Interviewer: The target is the addiction module toxin RelE, from Bacteroidota.

Target sequence: MKYTIKPLSQFMKAAKRLKKRYASFVEDYERLLDSLEANPALGTSLGNNMRKIRMGVVSKGKGKRGGLRVVTYTIIVAIEETHIYLVYIYDKSDQNNVTEAELKEILKRNNLL

Starting nanobody: EVQLVESGGGLVQPGGSLRLSCAASGFTFSDYLMGWFRQAPGQEREFVAWISSRGDYTYYSDSAKGRFTISRDNAKNTVYLQMNSLKPEDTGVYFCAKLNRERGDFTFYYSWGQGTQVTVSS

Predicted structure:
Amino acid sequence: MKYTIKPLSQFMKAAKRLKKRYASFVEDYERLLDSLEANPALGTSLGNNMRKIRMGVVSKGKGKRGGLRVVTYTIIVAIEETHIYLVYIYDKSDQNNVTEAELKEILKRNNLL
Amino acid sequence: EVQLVESGGGLVQPGGSLRLSCAASGFTFSDYLMGWFRQAPGQEREFVAWISSRGDYTYYSDSAKGRFTISRDNAKNTVYLQMNSLKPEDTGVYFCAKLNRERGDFTFYYSWGQGTQVTVSS
């Protein structure tokens, strides 16, 4: 089985804003990718082949609400080939959650639904 | 040719300890992330732990946290899994894994060892 991690456009836009906000973001994101490559089933299931992953941010500090959240969508696209889409990323300080409807709209815009 | 040979499995009582080893050859060991997975009968292979190429970062599954420790010795081309406070649910075949990356698009896959049996039974 080969896996490919694919960031979607909405994820990339949100990540650019967080990169400007947090000095450690690039290193923290690399840690997330390493963890996901080591465990494709990382995170808590949201149903519909989606998972929510906690991502620590070193420069955010200990006294702030949780770290970041990353939502993935995982689908088998061929025999022995699986795609892991990075659907969205958000700061728990900005919002507590993301709705199923919002996530499905992102997938729909990217022709994944 | 990439070769991964696990050892150190066996039968142990609940609460016991085991140390697994994985001897690696056929690649530059210090360049690669290494991990441990396990598979119980009739279940999918599941993640246990992984360790960065230099050994400075480790990650554990929820079931392994606090009980298992992954380590590596790059001079000996070996990765280890120290398993403490073993439970019957830890029973399974334990596989050493090498993470392979393709450049340019974050494509990856695993190379596997043959596995070593761990049985936790009273």

All structures and changes in binding discussed here are computed predictions, unconfirmed by measurement.

Numbering sequentially along each chain, the first variant changes the binder's Y to W at position 57 and L to Y at position 99. How does it fare?

Designer: It is expected to be a far weaker binder than the start. Y57 in CDR2 originally rests against target R31, and L99 in CDR3 against target E37. Both replacements are bulkier, but the complex cannot be modelled reliably, so the cause is unclear.

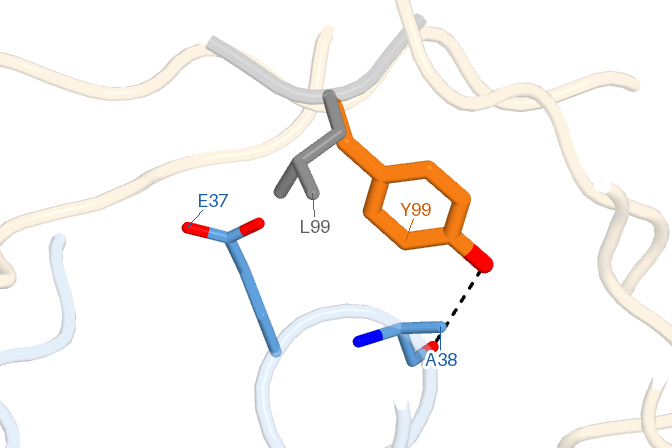
L to Y at position 99 beside target E37 and A38, with the old side chain gray, the new one orange and target residues blue. Dashes in these pictures mark polar contacts in a single prediction; the text goes by what most predictions agree on, which may be fewer bonds.

Interviewer: What about R to F at position 101 with T to S at position 107?

Designer: That pair heavily underperforms the start in silico. Binder R101 forms salt bridges with target D34 and E37, while T107 touches target K2 and hydrogen-bonds to T4. Phenylalanine removes the charge, and serine keeps a hydroxyl but loses a methyl. Either could matter, and no dependable structure emerges.

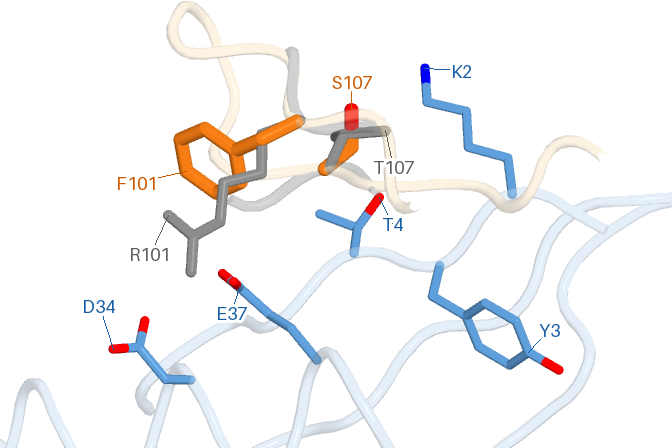
R to F at position 101 and T to S at position 107, with target K2, T4, D34 and E37.

Interviewer: And D to G at position 105?

Designer: It performs about level with the start in silico and is not kept. The aspartate only grazes target T4 and I5, and glycine only grazes target E37, suggesting a peripheral position. Binder R101 also loses its packing against E37.

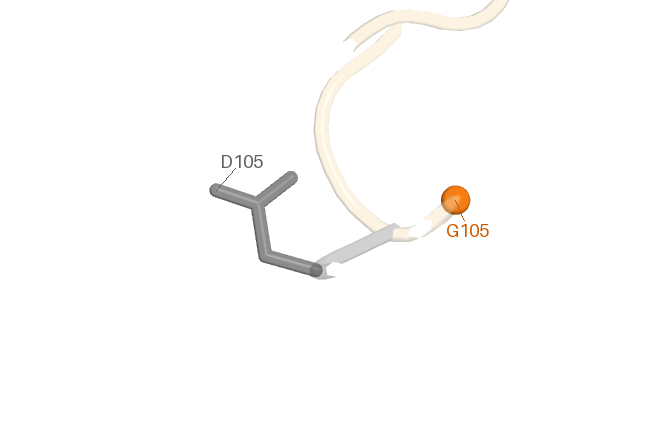
D to G at position 105, with the old binder laid onto the new pose.

Interviewer: What follows from Y to K at position 57 and Y to E at position 109?

Designer: A much weaker binder than the start is expected. The tyrosines lie against target R31 and K2, respectively. Lysine might be repelled by R31, and glutamate, though opposite in charge to K2, lacks the ring's broad surface. Without a trustworthy model, both ideas remain inferences.

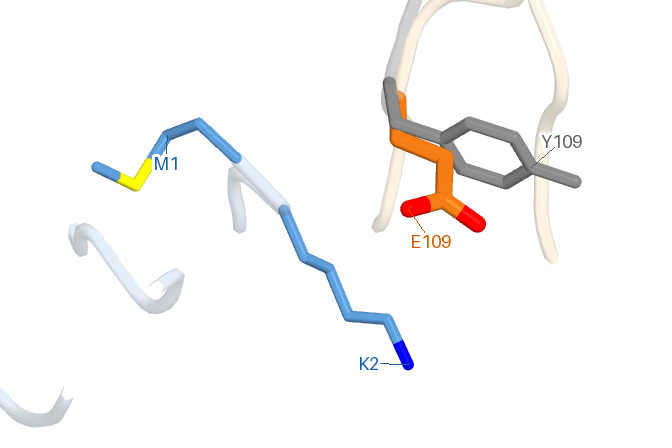
Y to E at position 109, near target M1 and K2.

Interviewer: How about T to G at position 107 with Y to F at position 110?

Designer: In silico, it underperforms the start by a wide margin and has no reliable placement. Binder T107 hydrogen-bonds to target T4, and Y110 to the backbone of target E37 and A38. Each edit removes a hydroxyl, and this pair cannot separate their effects.

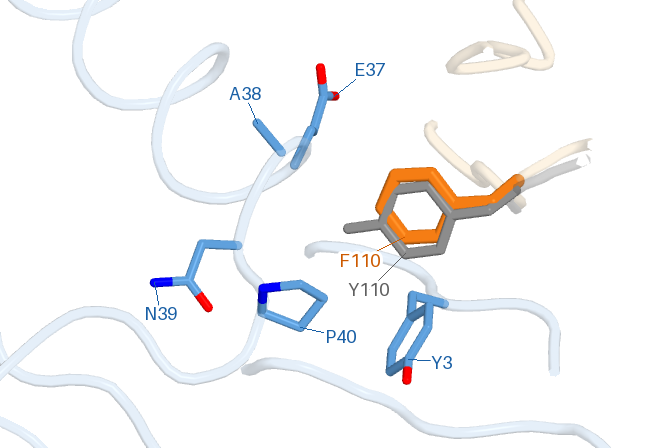
Y to F at position 110, with target Y3 and E37 through P40.

Interviewer: And R to Y at position 101 with F to L at position 108?

Designer: This is expected to be a far weaker binder than the start. Binder F108 nestles among target Y3, I5, E37 and P40, and its backbone pairs with that of Y3. Leucine may fill that space poorly, while tyrosine cannot replace R101's salt bridges. The new contacts are too uncertain to describe.

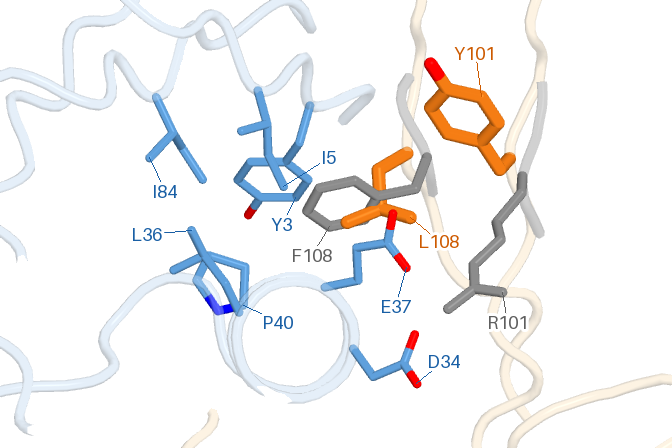
R to Y at position 101 and F to L at position 108, laid onto the earlier pose beside target Y3, I5, D34, E37 and P40.

Interviewer: What happens with L to D at position 33 and L to F at position 99?

Designer: It outperforms the start in silico and becomes the best design so far. Binder F99 reaches target A38 as well as E37. Framework F47 also gains contact with A38, though R101 loses its packing on E37. In CDR1, D33 replaces a contact against target D34 with a negative charge near the acidic D34 and E37. That looks unfavorable, so the gain may come despite it.

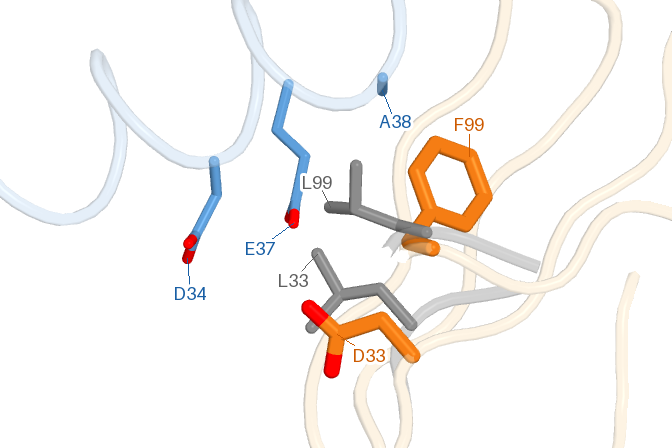
L to D at position 33 and L to F at position 99, with target D34, E37 and A38.

Interviewer: From there, what does Y to F at position 110 do alone?

Designer: It greatly underperforms the best design so far in silico, yielding no credible complex. Binder Y110 leans on target P40 and hydrogen-bonds to the E37 backbone. Only the hydroxyl is removed, which suggests that this bond is an important anchor.

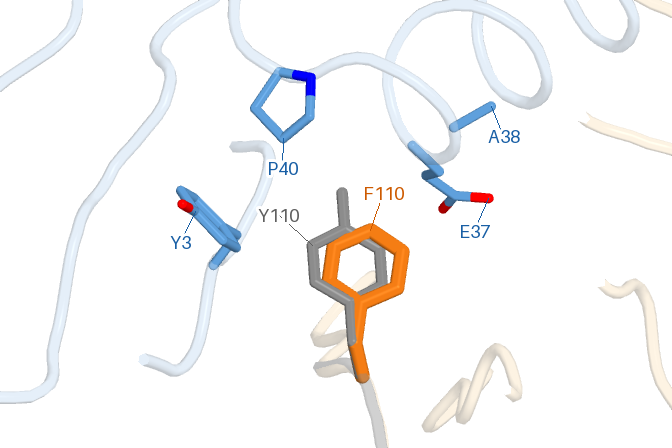
Y to F at position 110, beside target Y3, E37, A38 and P40.

Interviewer: What about F to Q at position 106 and T to P at position 107?

Designer: The expectation is a much weaker binder, with no settled structure. Binder F106 contacts target I5, L33 and E37 and pairs backbones with I5. Glutamine gives up hydrophobic surface, while proline removes the hydroxyl available to target T4 and may distort the neighboring backbone pairing.

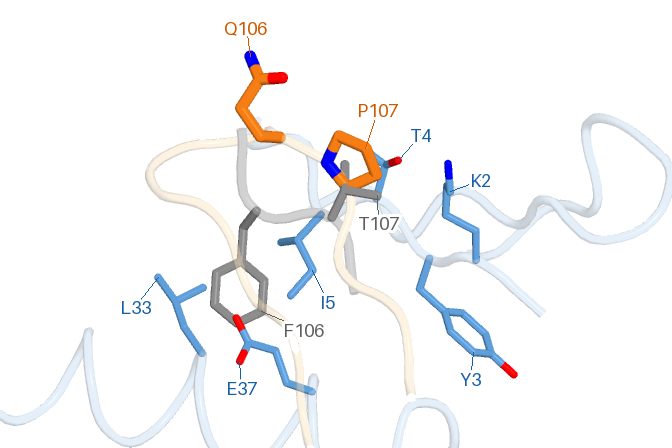
F to Q at position 106 and T to P at position 107, with target K2 through I5, L33 and E37.

Interviewer: And D to A at position 33?

Designer: This variant is expected to be a far stronger binder and becomes the best design so far. Alanine scarcely reaches target E37, so the benefit probably comes from removing a negative charge beside target D34 and E37. Relieving repulsion can help without adding any substantial contact.

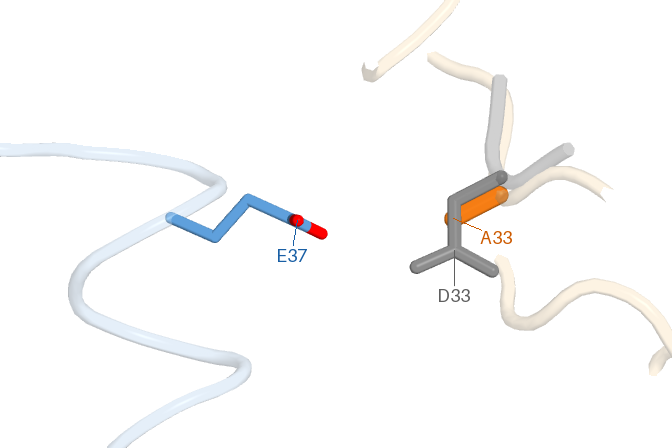
D to A at position 33, near target E37.

Interviewer: How does R to F at position 101 fare with T to V at position 107?

Designer: It underperforms sharply in silico. Binder F101 lies against target L33 and E37 but loses the salt bridges, and V107 touches target K2 and T4 without the hydrogen bond. Binder F108 gains target I84, while E102 loses its salt bridge to target K2 and Y109 its packing there. Nonpolar contact seems a poor substitute for the polar links, though neither edit is isolated.

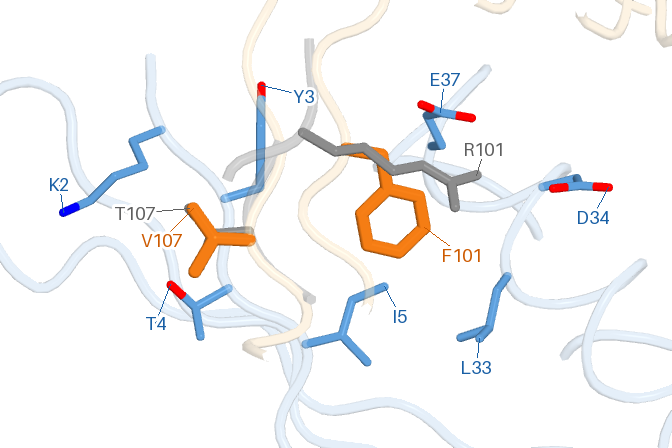
R to F at position 101 and T to V at position 107, with target K2, T4, L33, D34 and E37.

Interviewer: What about F to A at position 99?

Designer: It outperforms the best design so far in silico and takes its place. Alanine still touches target E37 but gives up A38. Binder W50 shifts its packing from target D34 to E37, losing its hydrogen bond to E37, and binder Y59 picks up D34. The smaller residue may let these neighbors settle better.

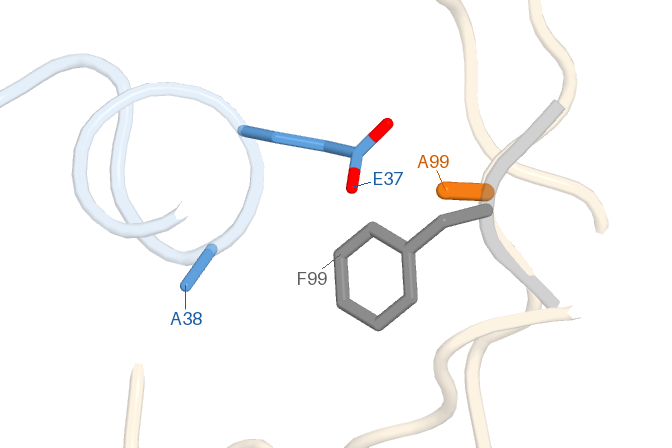
F to A at position 99, beside target E37 and A38.

Interviewer: And Y to M at position 110?

Designer: A far weaker binder is expected, and its placement is uncertain. Methionine could offer hydrophobic contact to target P40, but cannot donate tyrosine's hydrogen bond to the target E37 backbone.

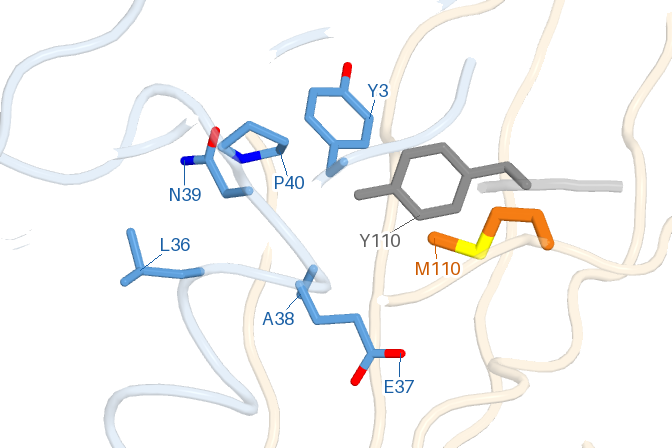
Y to M at position 110, with target Y3 and L36 through P40.

Interviewer: What does F to Y at position 108 do?

Designer: In silico, it underperforms by a large margin. Tyrosine keeps the backbone pairing and the contacts with target Y3, I5 and E37. It adds a hydrogen bond to the target L36 backbone but loses contact with P40. Fitting a hydroxyl into this largely nonpolar space may cost more than the bond repays.

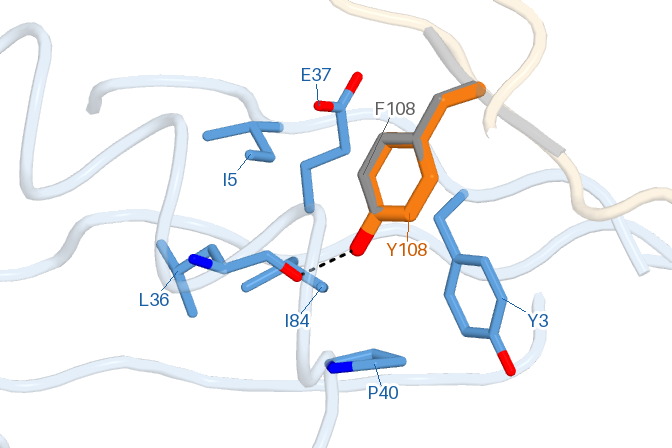
F to Y at position 108, among target Y3, I5, L36, E37, P40 and I84.

Interviewer: How about Y to S at position 110?

Designer: It is expected to be a much weaker binder, with no dependable model of the complex. Serine has a hydroxyl but is probably too short to reach the target E37 backbone or cover P40 as tyrosine does.

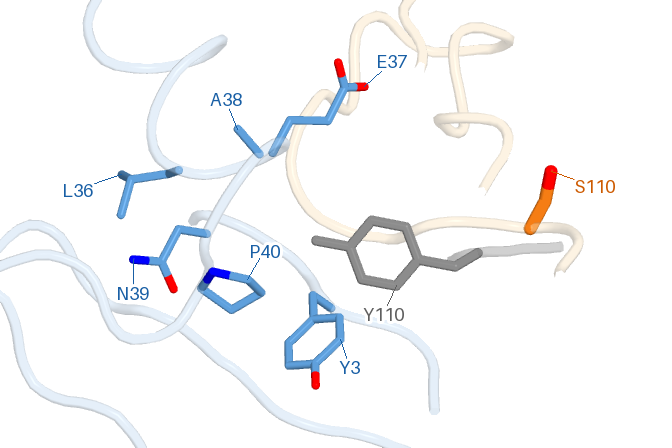
Y to S at position 110, laid onto the earlier pose beside target Y3 and L36 through P40.

Interviewer: And F to I at position 106 with Y to F at position 110?

Designer: The pair underperforms severely in silico, and its contacts cannot be assigned reliably. It removes the ring lying against target I5, L33 and E37, and the hydroxyl bonding to the E37 backbone. The edit at 110 is already damaging alone in an earlier design, so this says little about isoleucine.

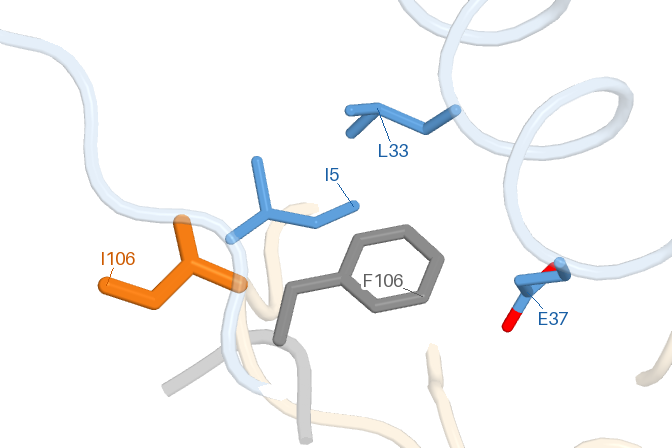
F to I at position 106, with target I5, L33 and E37.

Interviewer: Which design ranks highest overall?

Designer: The one that differs from the start by L to A at position 33 and L to A at position 99. It is expected to be a far stronger binder than the start, and its interface is modelled with confidence.

Its sequence: EVQLVESGGGLVQPGGSLRLSCAASGFTFSDYAMGWFRQAPGQEREFVAWISSRGDYTYYSDSAKGRFTISRDNAKNTVYLQMNSLKPEDTGVYFCAKANRERGDFTFYYSWGQGTQVTVSS

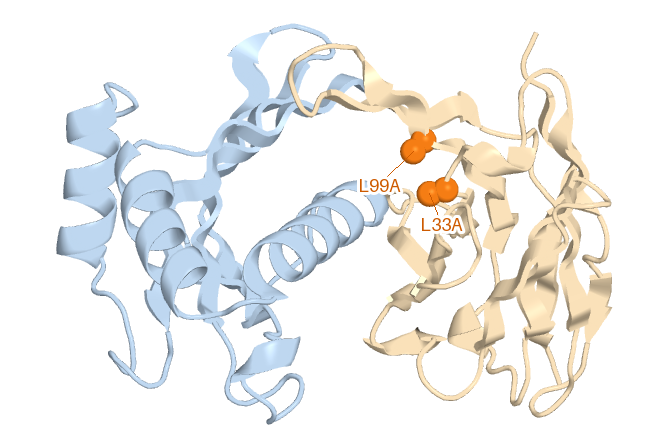
The whole final complex, with the target pale blue, the binder pale orange and the changed side chains at positions 33 and 99 as orange spheres.

Interviewer: What does this target want from a binder?

Designer: The predictions favor a CDR3 that pairs its backbone with target I5 and Y3 through binder F106 and F108. Single edits most clearly support phenylalanine over tyrosine at 108, and tyrosine at 110, with both its ring and its hydroxyl.

Paired edits and modelled contacts suggest keeping binder R101 for target D34 and E37, T107 for target T4, and E102 and Y109 for target K2. The binder's aromatic F47, W50, Y57 and Y59 cover the target helix and its adjoining loop.

At binder positions 33 and 99, the predictions favor small, neutral alanine. They argue against a negative charge facing the acidic helix, and against trading the salt bridges and hydrogen bonds of CDR3 for nonpolar contact alone.